# Reading a minibinder interface on a DUF1652 protein

The target is a DUF1652 domain-containing protein from Pseudomonas, or possibly one domain of it.

Target sequence: MLGSSTLDTEGAMTHFSFPRACELMKSYFQPLDFIATLDSPRSLRAQVVEPDSGDILLTVAGIPCSTQLSLGDIERIVATVRSDLQALSLQRLLPEAS

Starting design, a 63-residue minibinder: SERERYRRAMIAIAEWFLRRAKRAAANGGRGTAAVPSKRIMREMLRQPGMPEESRRYLRSLLQ

Predicted complex (target, then binder):
Amino acid sequence: MLGSSTLDTEGAMTHFSFPRACELMKSYFQPLDFIATLDSPRSLRAQVVEPDSGDILLTVAGIPCSTQLSLGDIERIVATVRSDLQALSLQRLLPEAS
Amino acid sequence: SERERYRRAMIAIAEWFLRRAKRAAANGGRGTAAVPSKRIMREMLRQPGMPEESRRYLRSLLQ
């Protein structure tokens, strides 16, 4: 039956729906919790949460995003949030100055 | 001392987030911005020597 063209699913398999992308992003931040929501179809808001207290440690907004994300998009978003998280930890990363 | 190191770190962290906010504003309000928790922002405001611009920014976020 030829109503269908050759289905090349590689493209579809290389892109993730937003809920699935969030699950993948979450794994990068363990043991911290990670919550992502779309502020708009092209903009993501991320929150990093300390699991024991439920305290939000960091909110990053305005991250470029779409409703379908490649692995590269996921890695870019993770890197953006990690950079700000690393800045928050600056006191722990700096050697003590005498 | 550890207290002085902590104070300097909190100032540097506040400066990082202010700089991020300024870049977002300079891009016509489009851009990635980041905000630490309210608890951390209040701790930053308690630090002696926090620059005035940073204090104003932090207070605007806390209202």
């Amino acid at each position: 039956m030829l109503g269908s063209s050759t289905l090349d699913t590689e493209g579809a398999m290389t892109h993730f729906s937003f809920p699935r992308a969030c699950e993948l992003m979450k794994s990068y931040f363990q043991p911290l919790d990670f919550i992502a929501t779309l502020d708009s179809p092209r903009s993501l808001r991320a929150q990093v949460v300390e699991p024991d207290s439920g305290d939000i440690l960091l909110t990053v907004a305005g991250i470029p995003c779409s409703t379908q994300l490649s692995l590269g998009d996921i890695e870019r978003i993770v890197a953006t949030v990690r950079s700000d998280l690393q800045a928050l930890s600056l006191q722990r990363l700096l050697p003590e100055a005498s | 001392s550890e207290r002085e190191r902590y104070r300097r770190a909190m100032i540097a962290i506040a400066e990082w987030f202010l700089r991020r906010a300024k870049r977002a504003a300079a891009n016509g309000g489009r851009g990635t911005a980041a905000v630490p928790s309210k608890r951390i922002m209040r701790e930053m405001l308690r630090q002696p020597g926090m620059p005035e611009e940073s204090r104003r920014y932090l207070r605007s976020l806390l209202q």

The target's site includes a strand running from L57 to P64, the loop residues just before it, and a helix face bearing T80, D84, A87, L88 and Q91. Every structure and outcome here is computed, not measured.

Each trial swaps binder residues in the running best, initially the starting design, and is compared with it.

## The strand and first helix

Trial 1. What follows from A to W at position 33, P to L at 36 and R to F at 39? A33 shares a backbone hydrogen bond with target A61, P36 rests on target L88, and R39 forms a salt bridge with target D55.

Result: Predicted affinity falls, and the variant has no reliable pose. Added bulk or the missing charge could be responsible.

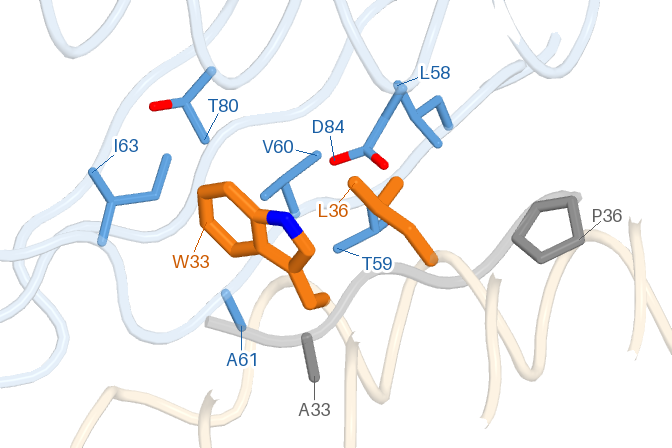
P36L and A33W are overlaid on the earlier pose near target T59, A61 and D84, with old side chains gray, new ones orange and target residues blue. In every panel, a dashed line is a polar contact in that particular model; only those that persist from model to model count as bonds in the text.

Trial 2. How does W to Y at position 16 fare? W16, on the first helix, hydrogen-bonds to target D84 and packs against A87.

Result: Predicted affinity rises sharply, making this the running best. Y16 keeps both contacts and also packs against D84, which binder F17 stops doing. The smaller ring and its hydroxyl probably fit the carboxylate better.

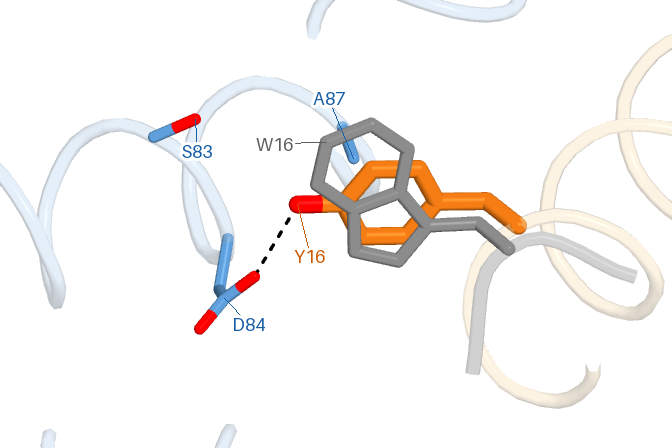
W16Y is shown with target S83, D84 and A87.

Trial 3. What about R to N at position 5, A to L at 12 and R to V at 20? Only R20 has steady contacts, packing and forming a salt bridge with target D84.

Result: Predicted affinity falls steeply, with no dependable pose. Valine cannot pair with an acid, making that swap the likeliest cause, though it is not isolated.

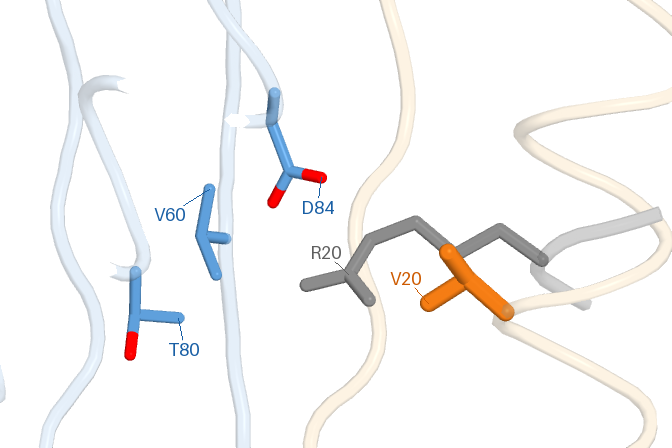
R20V is shown with target V60, T80 and D84.

Trial 4. What do A to V at position 33 and S to D at 54 do? A33 bonds to target A61 through its backbone; S54, on the third helix, has no lasting contact.

Result: Predicted affinity rises, and both swaps carry forward. V33 keeps the bond, D54 gains no steady partner, and binder I40 loses its packing on target L88. The contacts leave the gain unexplained, though valine's preference for strands may help.

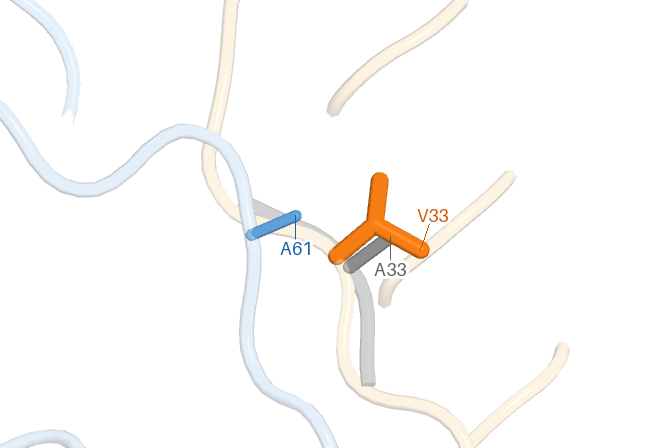
A33V is shown with target A61.

Trial 5. Suppose we swap E to Q at position 2 and Y to I at 16? E2 has no steady partner, while Y16 hydrogen-bonds to target D84 and packs on D84 and A87.

Result: A large fall in predicted affinity comes with an uncertain pose. Isoleucine offers neither ring nor hydroxyl, so it is the more plausible culprit.

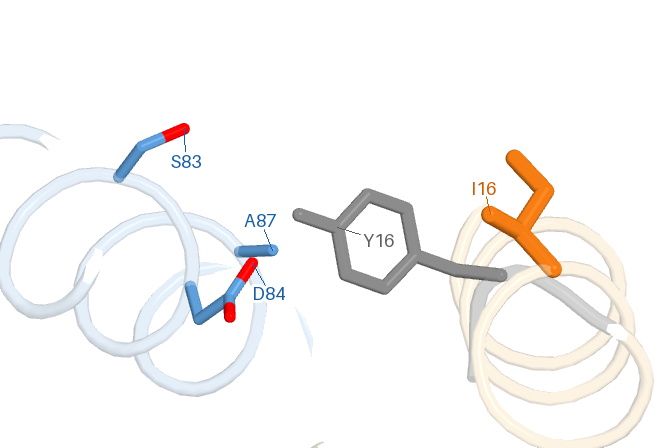
Y16I is shown with target S83, D84 and A87.

Trial 6. What comes of F to L at position 17, V to A at 33 and P to A at 36? F17 packs on target L58 and L88, V33 backbone-bonds to A61, and P36 lies against L88.

Result: Predicted affinity falls a long way, and no trustworthy pose emerges. All three side chains shrink, possibly loosening the packing.

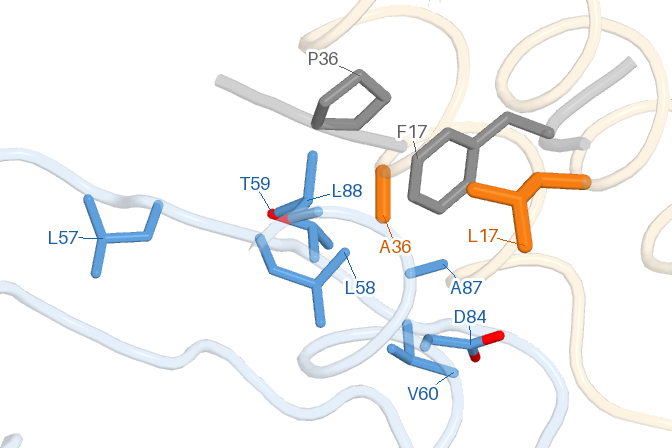
F17L and P36A are overlaid on the earlier pose near target L58 and L88.

Trial 7. And F to V at position 17 alone? F17 touches L58 on the target's strand and L88 on its helix.

Result: This swap suffices for a steep fall in predicted affinity and leaves the pose unresolved. Valine is greasy but probably too short to span those leucines.

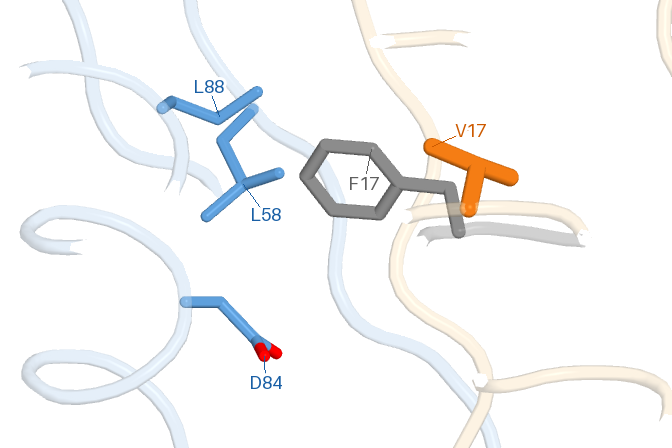
F17V is shown with target L58, D84 and L88.

## The strand and its neighbors

Trial 8. What does V to P at position 35 do? V35 pairs its backbone with target T59.

Result: Predicted affinity falls sharply, without a credible pose. Proline lacks an amide hydrogen and constrains the backbone, which likely disrupts strand pairing.

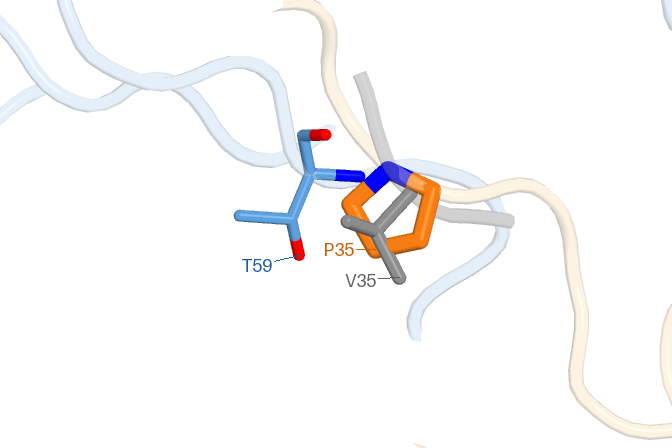
V35P is overlaid on the earlier pose beside target T59.

Trial 9. How do R to K at position 20 and P to L at 36 fare? R20 forms a salt bridge with target D84, and P36 packs on L88.

Result: The fall in predicted affinity is large, and the pose is uncertain. Lysine keeps the charge but lacks arginine's forked tip, while leucine removes proline's rigidity. Either could matter.

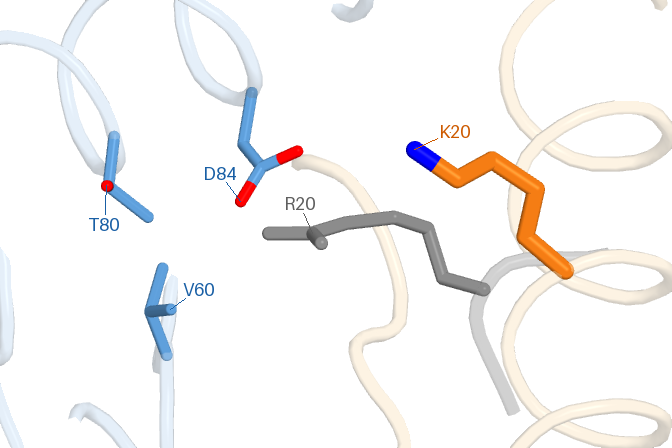
R20K is overlaid on the earlier pose near target V60, T80 and D84.

Trial 10. What about S to A at position 37? S37, just past the binder's strand, backbone-bonds to target L57 and packs against it.

Result: Predicted affinity falls heavily, with no reliable pose. Alanine could make the same backbone bond, so the contacts do not explain this. Serine's hydroxyl may steady the loop.

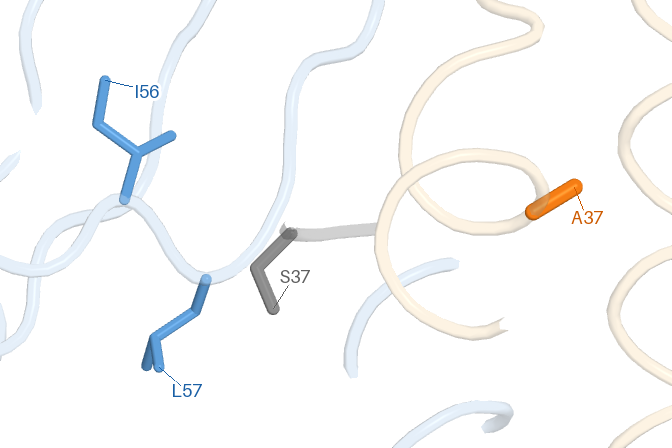
S37A is overlaid on the earlier pose beside target I56 and L57.

Trial 11. What follows from E to Y at position 2, Y to K at 16 and T to M at 32? E2 has no steady contact, Y16 engages target D84 and A87, and loop residue T32 hydrogen-bonds to the backbone of target G62.

Result: Predicted affinity falls steeply. K16 holds no steady contact, and M32 trades the hydrogen bond for packing on target I63 and T80. Binder Y2 reaches target P95, and binder Y6 and M10 meet Q91. However, binder F17 leaves L58, A34 leaves D84, and R39 nears the like-charged target R92. The new packing apparently cannot offset these changes.

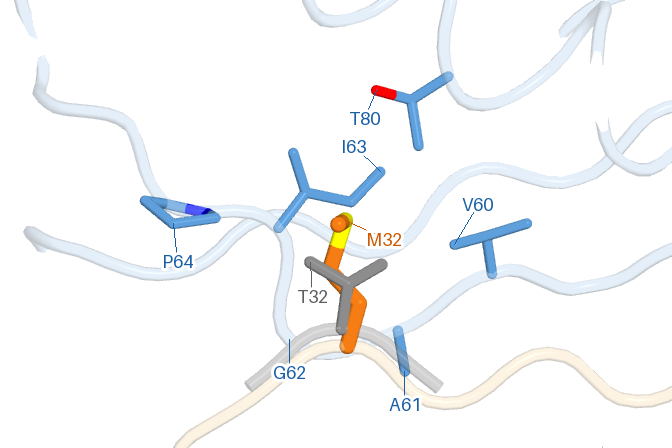
T32M is shown with target G62, I63 and T80.

Trial 12. What happens with R to I at position 20, A to D at 34 and R to N at 39? R20 and R39 form salt bridges with target D84 and D55, respectively; A34 packs on target V60 and D84.

Result: Predicted affinity falls sharply, and the pose is unresolved. Removing positive charges while placing an acid near D84 probably clashes with this acidic site.

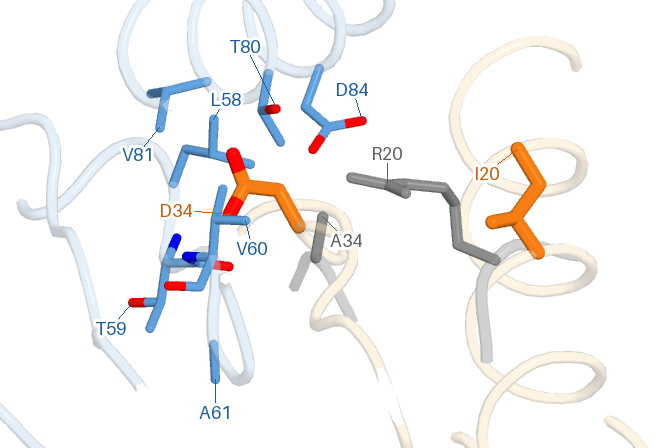
A34D and R20I are overlaid on the earlier pose near target V60 and D84.

## The helix face and strand edge

Trial 13. What do I to M at position 13, N to R at 27 and I to M at 40 bring? I13 packs on target L88, L90 and Q91, N27 has no steady partner, and I40 grazes L88.

Result: Predicted affinity rises, and all three swaps join the running best. M13 packs on target A87, L88 and Q91, R27 makes no lasting contact, and M40 brushes Q91. Flexible M13 may follow the helix surface better, but its contribution is not isolated.

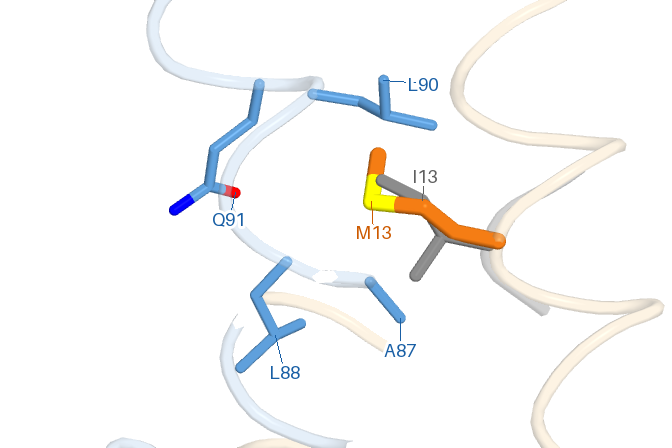
I13M is shown with target A87, L88, L90 and Q91.

Trial 14. How does V to L at position 35 fare? V35 backbone-bonds to target T59.

Result: Predicted affinity falls. L35 keeps the bond, but binder T32 stops packing on target G62. Valine's compact, branched shape may hold the strand in place better.

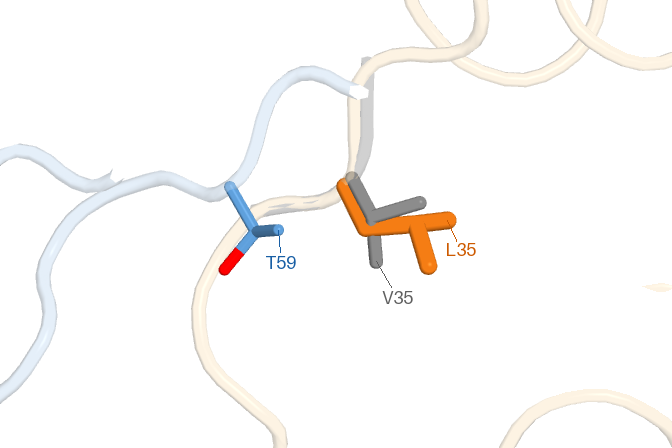
V35L is shown with target T59.

Trial 15. What about R to K at position 5, T to Q at 32 and V to Y at 35? R5 grazes target L94, T32 packs and hydrogen-bonds with G62, and V35 pairs with T59.

Result: There is a large fall in predicted affinity. K5 still grazes L94, Y35 keeps its bond and packs on T59, and Q32 packs on target G62 and I63 without the hydrogen bond. Binder A34 gains packing on V60, while S37 loses it on L57. The missing bond, also absent in trial 11, may contribute.

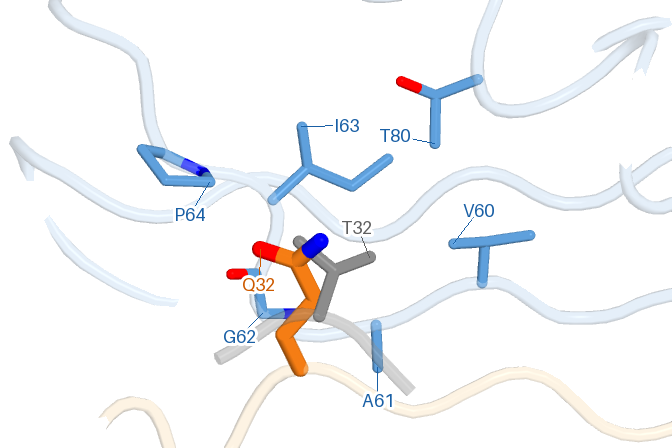
T32Q is shown with target G62 and I63.

Trial 16. What comes of Y to W at position 16, F to V at 17 and G to S at 31? Y16 engages target D84 and A87, F17 packs on L58 and L88, and G31 brushes A61 and G62.

Result: Predicted affinity falls steeply, leaving no dependable pose. The first two swaps probably account for this: W16 trails tyrosine in trial 2, and V17 is costly in trial 7.

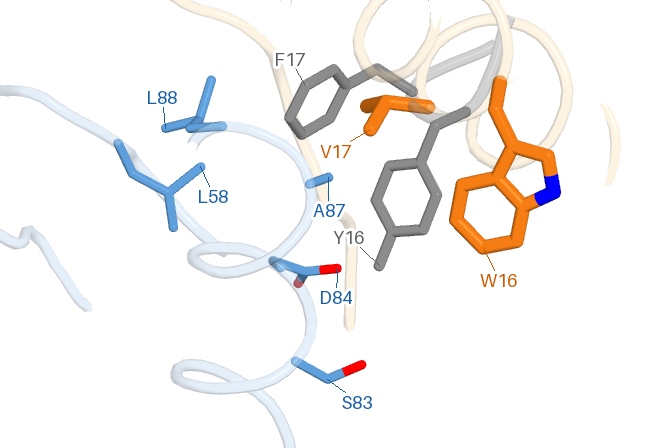
Y16W and F17V are overlaid on the earlier pose near target L58, D84, A87 and L88.

## The whole interface

The overall best comes from trial 13 and carries M13, Y16, R27, V33, M40 and D54. Its interface is confidently modelled, with predicted affinity far above the start.

Final design: SERERYRRAMIAMAEYFLRRAKRAAARGGRGTVAVPSKRMMREMLRQPGMPEEDRRYLRSLLQ

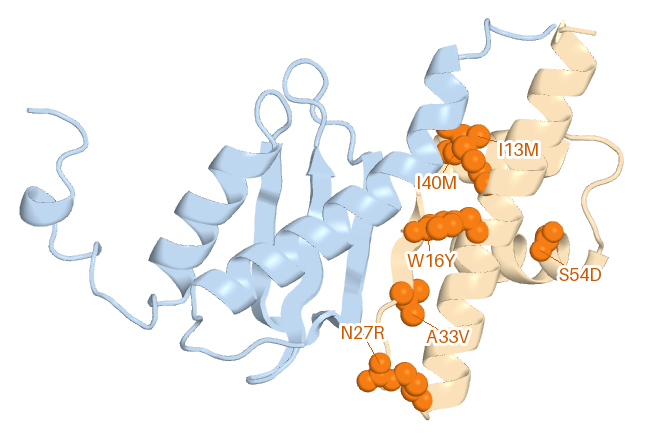
The final complex shows the target in pale blue, the binder in pale orange and side chains that differ from the start as orange spheres.

The predictions favor a binder that pairs a strand with the target's strand and lays a helix across D84, A87 and L88. Binder positions 33, 35 and 37 supply backbone bonds to target A61, T59 and L57. Single swaps support valine at 35 and serine at 37, with proline at 35 especially costly.

On the binder's helix, the predictions favor tyrosine at 16, whose hydroxyl can bond to target D84, and a large aromatic ring at 17 between target L58 and L88. Evidence from combined swaps points less firmly to M13, V33, a small A34, P36, T32 bonding to target G62, and arginines at 20 and 39 facing target D84 and D55. Avoid shrinking position 17, enlarging 35, placing an acid beside target D84, or trading hydrogen bonds and salt bridges for extra packing.